User: The target is a DUF1652 domain-containing protein from Stutzerimonas: MPITFKMASAIVETAFTPLSCRCSHDLSSARIRIYDAATGEPRLLVAGIQMSGFGTAKAVSKLIGELRHELTVVSLYTSLHQPSRLNSD

The starting design is a nanobody: QVQLAESGGGLVQAGGSLRLSCAASGRTDSISFMGWFRQAPGKERDFVAGISLRKGWLYYADSVKGRFTITRDNYKNTLYLQMDSLKPEDTAVYYCKGVVRNPETGGESDVWGQGTLVTVSS

Predicted complex (target, then binder):
Amino acid sequence: MPITFKMASAIVETAFTPLSCRCSHDLSSARIRIYDAATGEPRLLVAGIQMSGFGTAKAVSKLIGELRHELTVVSLYTSLHQPSRLNSD
Amino acid sequence: QVQLAESGGGLVQAGGSLRLSCAASGRTDSISFMGWFRQAPGKERDFVAGISLRKGWLYYADSVKGRFTITRDNYKNTLYLQMDSLKPEDTAVYYCKGVVRNPETGGESDVWGQGTLVTVSS
């Protein structure tokens, strides 16, 4: 059940309300930006997403789940807080 | 055990380019994320760019999008940050961070390099 990138993007872009979401792509990969619409504050900006993740409704559902997980853990990747303070004996 | 070593910092004029390297050693197969942060004088350490090693997804701060590029050499376990169109506002100490998974507990912890200074003059 293939779908277009435009259709897939529309589904993804509505999946994060009240946050705003924009999908785009270049020749080889996709980029997704999730942000707070009221302040413009970025919450997640990822690139290098395989285009196959936008090809079917099943792939889009999996991608949304992965993005929601990344939203919950993005602070671990981008955090100023160092867990080593809590682990430093 | 994972250690990170940064290199490539220096003095450059505005509009110029630099390439930073972060070499990982030790149990590098346990690294789930590698990234760059920077700290300007009097400011907090801010995220710049990074890569999820599980998914291959690239993460960029809005302030550097289009000017900085992350690449990786899997053979050398080295993360590169290509910095183009440098501005005086990019002046900072740049730190490499790795997020390391402990296979026995499943817990994750941060490992940091010592930092490399980038100075961009006008």
């Amino acid at each position: 059940m293939p779908i277009t990138f435009k259709m897939a993007s529309a589904i993804v872009e509505t999946a994060f309300t009240p946050l705003s979401c924009r999908c785009s792509h270049d020749l080889s990969s996709a980029r997704i930006r999730i942000y707070d619409a009221a302040t413009g504050e970025p919450r997640l900006l990822v690139a290098g997403i395989q285009m196959s993740g936008f090809g079917t409704a099943k792939a889009v559902s999996k991608l949304i789940g992965e993005l929601r997980h990344e939203l919950t853990v993005v602070s671990l990747y981008t955090s100023l807080h160092q867990p080593s303070r809590l682990n430093s004996d | 055990q994972v250690q990170l070593a940064e290199s490539g910092g220096g003095l450059v004029q505005a509009g110029g380019s630099l390439r930073l390297s972060c070499a990982a050693s030790g149990r590098t197969d346990s690294i789930s994320f590698m990234g760059w942060f920077r700290q300007a004088p009097g400011k907090e350490r801010d995220f710049v760019a990074g890569i999820s090693l599980r998914k291959g997804w690239l993460y960029y701060a809005d302030s550097v999008k289009g000017r900085f590029t992350i690449t990786r050499d899997n053979y050398k376990n080295t993360l590169y940050l290509q910095m183009d169109s440098l501005k005086p506002e990019d002046t900072a100490v740049y730190y490499c961070k790795g997020v390391v998974r402990n296979p026995e507990t499943g817990g994750e912890s941060d490992v940091w390099g010592q930092g490399t200074l980038v100075t961009v003059s006008s």

How does it sit on the target?

Expert: It has no reliably predicted placement. All structures and binding effects here are computed rather than measured, and may be mistaken. Numbering is sequential along each chain.

User: Do arginine in place of Lys55, aspartate in place of Leu58 and proline in place of Tyr59 weaken or strengthen the binder's grip?

Expert: They weaken the predicted grip, so the start remains the reference, our best design so far. Neither version of CDR2 docks convincingly, leaving no contacts to explain why.

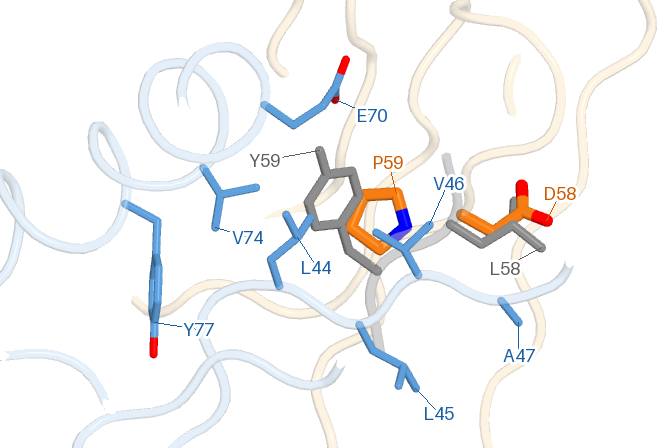
Pro59 and Asp58 (orange, old side chains gray) with target Leu44, Ala47 and Glu70 (blue). Here and below, any dashes link polar atoms that lie close in one sampled model; the description keeps to bonds found in a majority of the models.

User: Do phenylalanine in place of Ser32 and glycine in place of Thr105 bring stronger binding?

Expert: Yes, stronger binding is predicted, and this candidate becomes the reference. A defined pose appears, with CDR1's Phe32 against target Leu76 and Tyr77, while CDR3's Gly105 makes no lasting contact. The ring plausibly supplies a hydrophobic foothold, though either mutation could contribute.

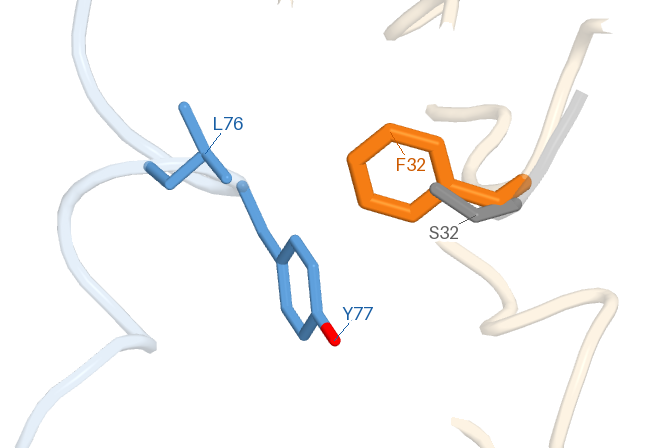
Phe32 with target Leu76 and Tyr77.

User: Explain what histidine in place of Lys97, tryptophan in place of Gly106 and histidine in place of Asp110 do.

Expert: Together these CDR3 mutations greatly enhance predicted binding and are carried forward. Lys97 hydrogen-bonds to the backbone of target Leu76, Tyr77 and Ser79, whereas His97 only grazes target Val74. His110, replacing a barely engaged aspartate, hydrogen-bonds to target Val73's backbone and rests on Val74. Trp106 finds no steady partner.

The pose shifts, moving binder Phe32 and Phe33 from target Tyr77 to Val73 and Val74, and binder Phe47 onto target Leu44. This hydrophobic patch may suit the rings better.

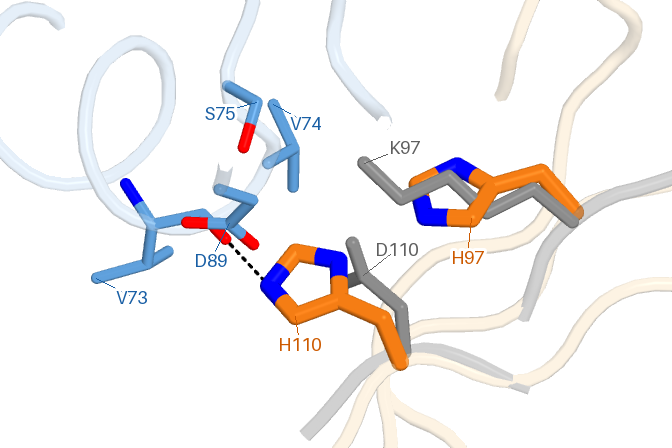
His110 and His97 with target Val73 and Val74.

User: Do arginine in place of Trp57, lysine in place of His97 and glycine in place of Trp106 loosen or tighten the grip?

Expert: They loosen the modelled grip sharply, leaving no dependable pose. CDR2's Trp57 lies against target Ile49, Leu63, Glu66 and Leu67, so lost packing may matter, but its effect is not isolated.

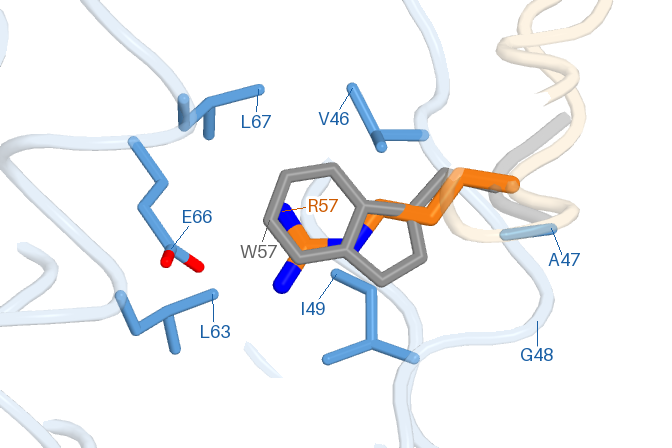
Arg57 with target Ile49, Leu63, Glu66 and Leu67.

User: Do arginine in place of Trp57, leucine in place of Val100 and serine in place of Asn102 improve on the reference?

Expert: No, predicted binding weakens greatly and docking becomes uncertain. Trp57's packing goes again. Val100 and Asn102 have no stable target contacts, but might shape CDR3.

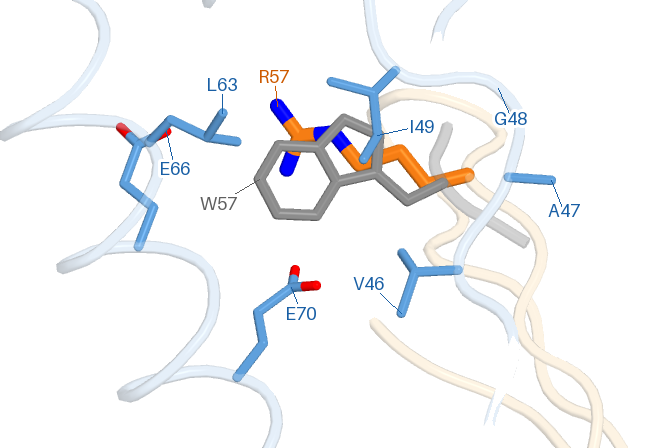
Arg57 with target Val46, Ile49, Glu66 and Glu70.

User: What do tyrosine in place of Ser52, phenylalanine in place of Leu58 and glycine in place of Glu108 do?

Expert: They severely impair predicted binding, and no clear pose survives. In the reference, Ser52 hydrogen-bonds to target Glu70, Leu58 meets target Ala47, and Glu108 rests on target Val73. The added rings may crowd CDR2.

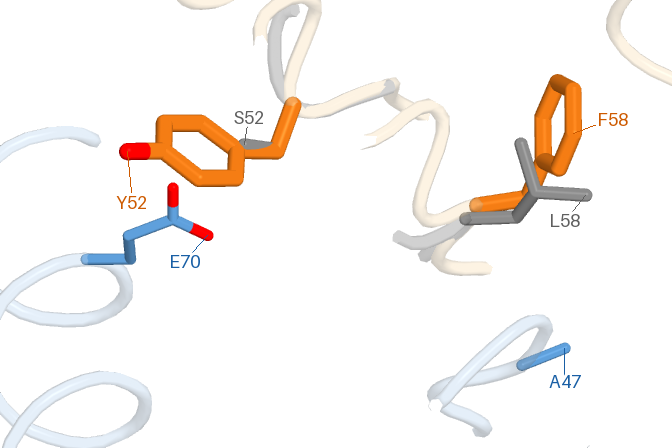
Phe58 and Tyr52 with target Ala47 and Glu70.

User: Do leucine in place of Ser52, proline in place of Gly56 and alanine in place of Val99 weaken or strengthen the grip?

Expert: They weaken it greatly in the prediction, unsettling the pose. Leucine cannot make serine's hydrogen bond, proline may strain the loop beside target Gly48, and alanine offers less than Val99 to target Val74.

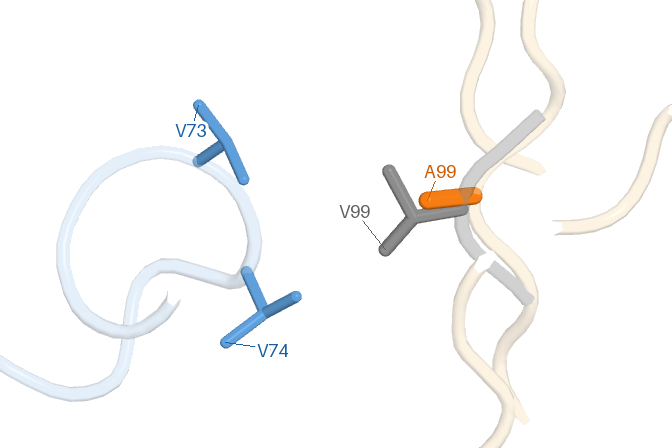
Ala99 with target Val73 and Val74.

User: Do arginine in place of Trp57, glycine in place of Trp106 and aspartate in place of His110 bring stronger binding?

Expert: Yes, predicted binding strengthens, making this the reference. Arg57 gives up tryptophan's contacts with target Leu63 and Leu67, but lies along target Val46 and Ile49 and forms salt bridges with Glu66 and Glu70. Its long stem and positive tip seem suited to this mixed surface.

Gly106 and Asp110 make no lasting contact. The pose shifts, adding Phe33 contacts with target Glu70 and Val73 but losing the hydrogen bonds from binder Ser52 and His110. Since Arg57 also appears in much weaker candidates, any benefit apparently depends on the accompanying residues.

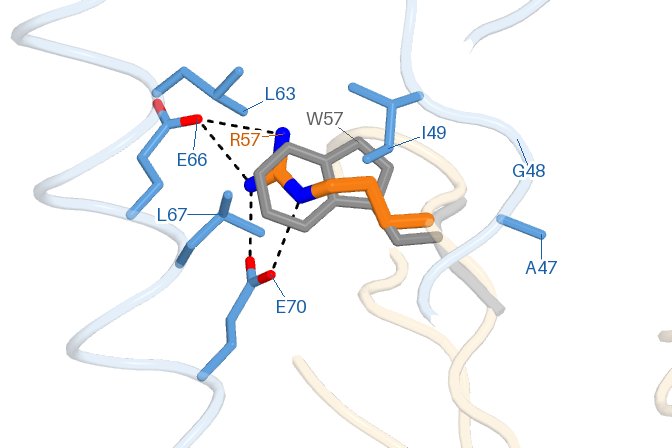
Arg57 with target Ile49, Glu66 and Glu70.

User: Explain what valine in place of Arg57, proline in place of Leu58 and phenylalanine in place of Tyr59 do.

Expert: They badly impair modelled binding, leaving no settled placement. Valine cannot form salt bridges, and phenylalanine lacks tyrosine's hydroxyl for bonding to target Glu70. Proline may also disrupt Leu58's backbone hydrogen bond with target Ala47.

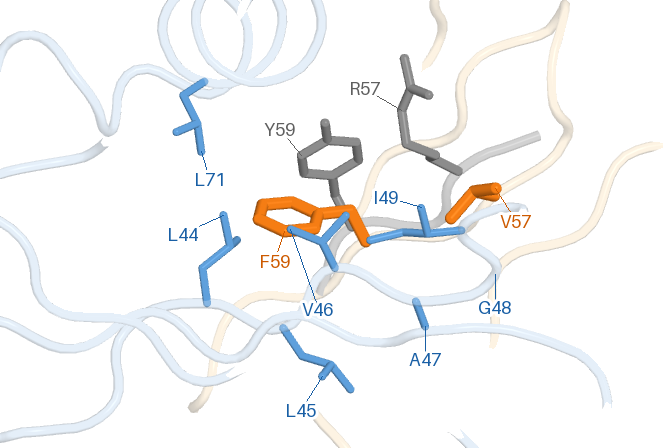
Phe59 and Val57 with target Leu44, Val46 and Ile49.

User: Do tryptophan in place of Leu58 and leucine in place of Val99 loosen or tighten the grip?

Expert: The expected grip is far looser, with no trustworthy pose. Leu58 sits against target Ala47 and Val99 against target Val73, where larger side chains may not fit.

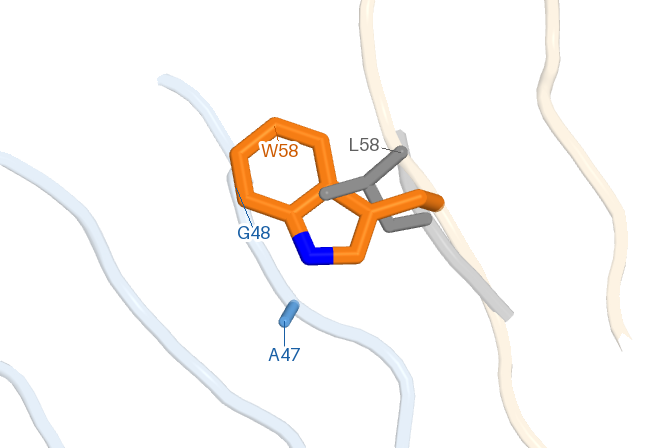
Trp58 with target Ala47 and Gly48.

User: Do alanine in place of Gly56, methionine in place of Leu58 and aspartate in place of His97 beat the reference?

Expert: No, computed binding falls steeply and the pose becomes unclear. Leu58's fit against target Ala47 may suffer. Gly56 and His97 only brush the target, so their contacts explain little.

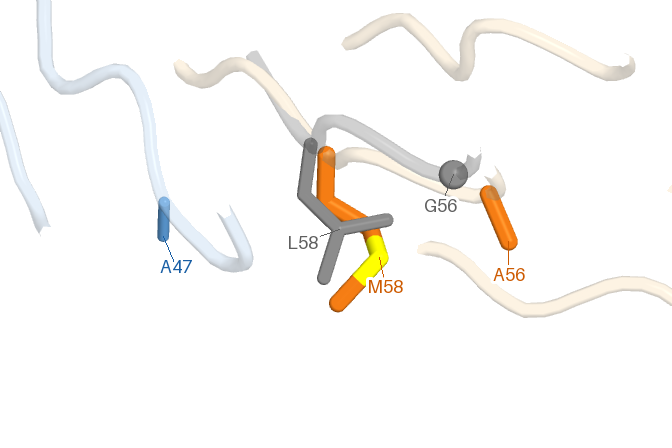
Met58 and Ala56 with target Ala47.

User: What do phenylalanine in place of Arg57, lysine in place of His97 and threonine in place of Gly105 do?

Expert: They greatly impair predicted binding, and docking is unresolved. Of the replaced residues, only Arg57 engages the target substantially, so losing its charge beside target Glu66 and Glu70 may contribute.

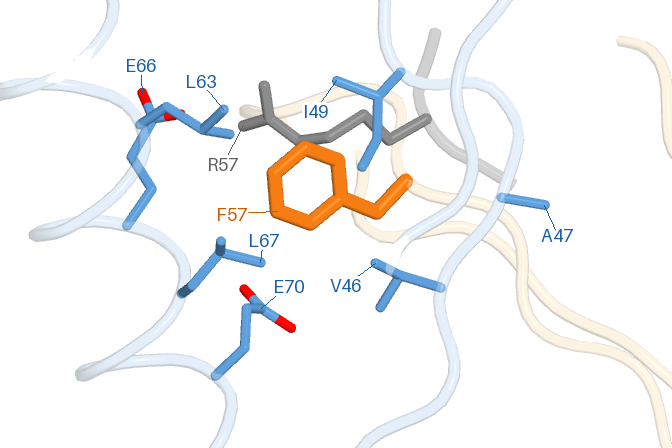
Phe57 with target Ile49, Glu66 and Glu70.

User: Do threonine in place of Phe32, methionine in place of Tyr59 and leucine in place of Glu108 weaken or strengthen the grip?

Expert: They weaken the predicted grip greatly, although the candidate still docks. Thr32 loses Phe32's packing against target His69, and Leu108 only skims that histidine, losing Glu108's hydrogen bond. Met59 still meets target Val46 and Glu70, but loses Leu44, Val74 and the hydrogen bond to Glu70. New contacts from binder Ser52 and Lys55 apparently cannot compensate.

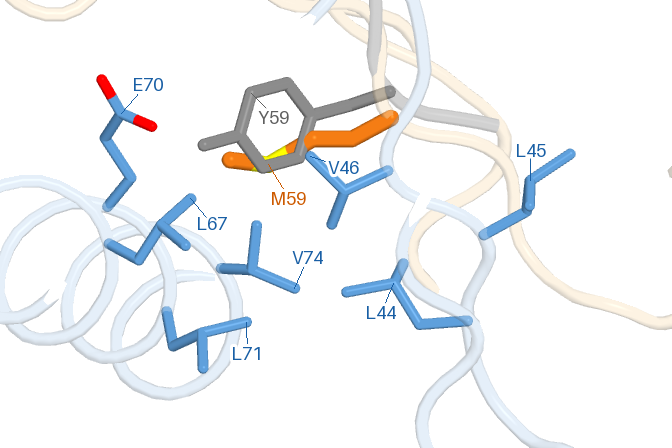
Met59 with target Leu44, Val46, Glu70 and Val74.

User: Do tyrosine in place of Ser52, tryptophan in place of Gly56 and valine in place of Leu58 bring stronger binding?

Expert: No, much weaker binding is expected, without a reliable pose. Ser52 lies close to target Glu70 and Gly56 to target Gly48, perhaps leaving little room for rings. Valine may also fit target Ala47 less well.

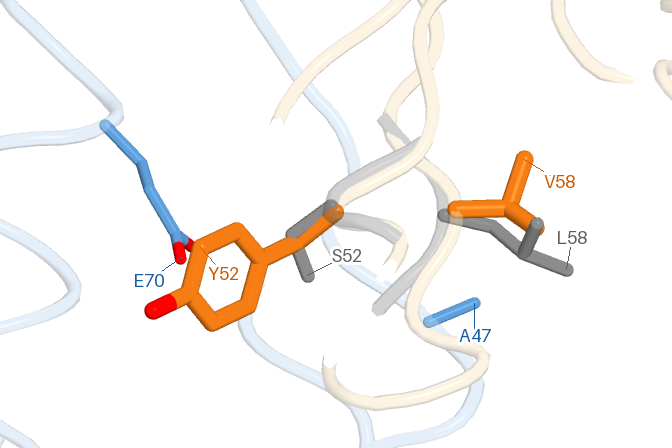
Tyr52 and Val58 with target Ala47 and Glu70.

User: Explain what tryptophan in place of Phe33, glycine in place of Ser52 and lysine in place of His97 do.

Expert: They sharply impair computed binding. Trp33 keeps target Val73 and Val74 but loses Glu70, which Gly52 also misses. Lys97 gains a hydrogen bond to target Val73's backbone, yet Arg57's packing moves from target Val46 and Ile49 to Glu66, possibly loosening the hold on the strand.

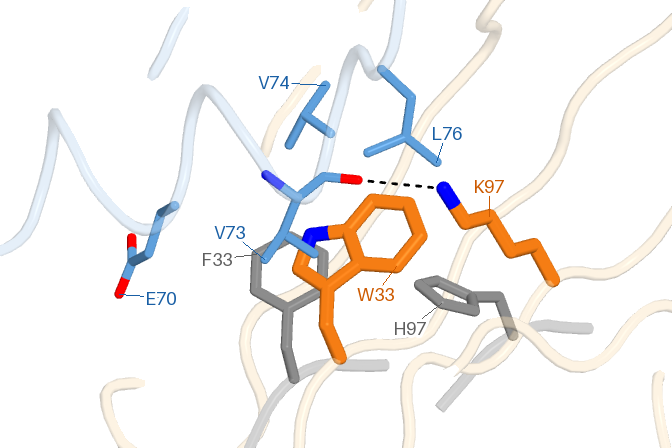
Trp33 and Lys97 with target Glu70, Val73 and Val74.

User: Do valine in place of Phe32, tryptophan in place of Arg57 and lysine in place of His97 loosen or tighten the grip?

Expert: They loosen the modelled grip greatly. Trp57 packs broadly but forfeits the salt bridges, and Val32 leaves target His69. In the shifted pose, Lys97 bonds to target Tyr77's backbone but approaches target Arg85, which may repel it.

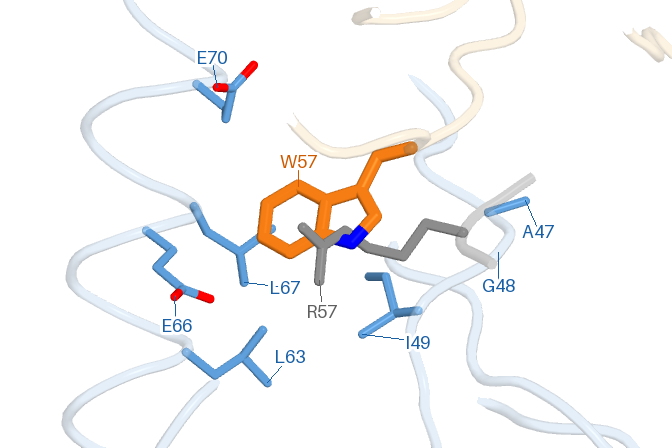
Trp57 with target Ile49, Leu63, Glu66 and Glu70.

User: Do leucine in place of Arg57, alanine in place of Leu58 and lysine in place of Tyr59 improve on the reference?

Expert: No, predicted binding is far weaker, with no definite placement. Likely costs include Arg57's salt bridges and Tyr59's ring against target Leu44, Val46 and Val74, a greasy patch ill suited to lysine's charge.

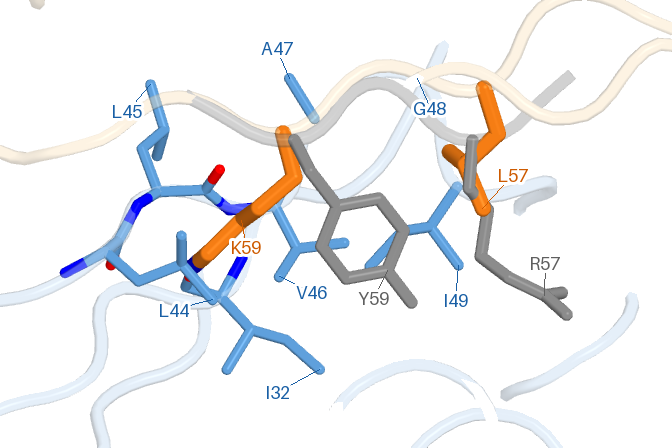
Leu57 and Lys59 with target Leu44, Val46 and Ile49.

User: What do lysine in place of Arg57 and isoleucine in place of Leu58 do?

Expert: They severely impair predicted binding, and the pose is uncertain despite the similar chemistry. Lysine may not span target Glu66 and Glu70 as arginine does, and isoleucine's branching may disturb backbone pairing with target Ala47.

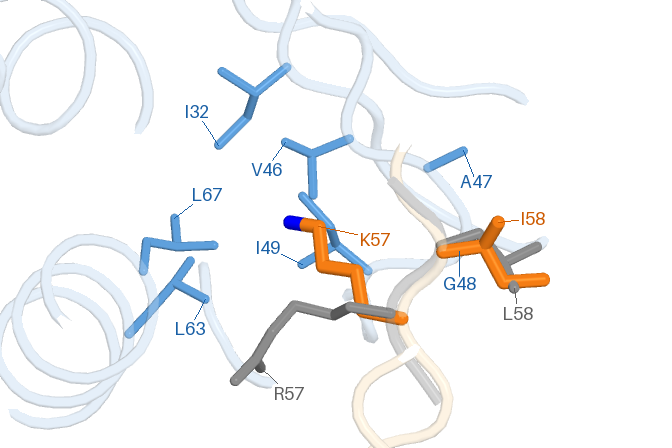
Lys57 and Ile58 with target Val46, Ala47 and Ile49.

User: Which design is best overall, and what does this target want?

Expert: The best carries Phe32, Arg57, His97 and Gly105, and is predicted to bind far better than the start: QVQLAESGGGLVQAGGSLRLSCAASGRTDSIFFMGWFRQAPGKERDFVAGISLRKGRLYYADSVKGRFTITRDNYKNTLYLQMDSLKPEDTAVYYCHGVVRNPEGGGESDVWGQGTLVTVSS

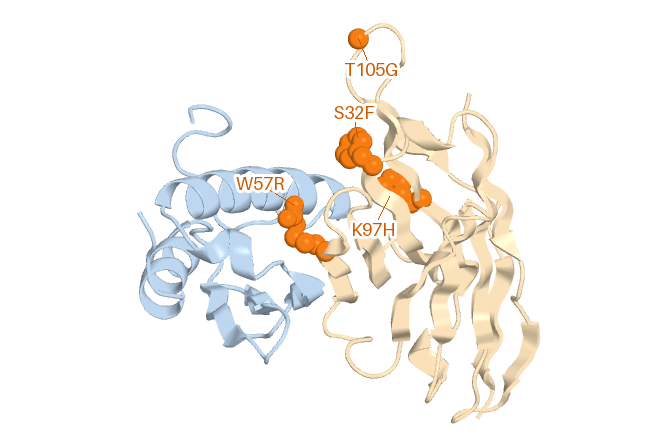
The final complex, with the target pale blue, the binder pale orange and side chains differing from the start as orange spheres.

Its confidently modelled interface spans a target strand and helix. Binder Leu58, Tyr60 and Asp62 pair backbones with target Ala47, Leu45 and Arg43, respectively. Salt bridges join binder Asp62 to target Arg33 and binder Lys55 to target Glu66.

In this pose, the predictions favor binder arginine at 57 for target Glu66 and Glu70, leucine at 58 against the strand, and tyrosine at 59 for both packing and hydrogen bonding. They favor phenylalanines at 32, 33 and 47 and valine at 99 along the target helix from His69 to Val74, with binder Glu108 hydrogen-bonding to target His69.

They disfavor bulk at binder 52 and 56, proline in CDR2, and replacing Leu58, Tyr59 or His97. Because every candidate combines mutations, these individual preferences remain inferences.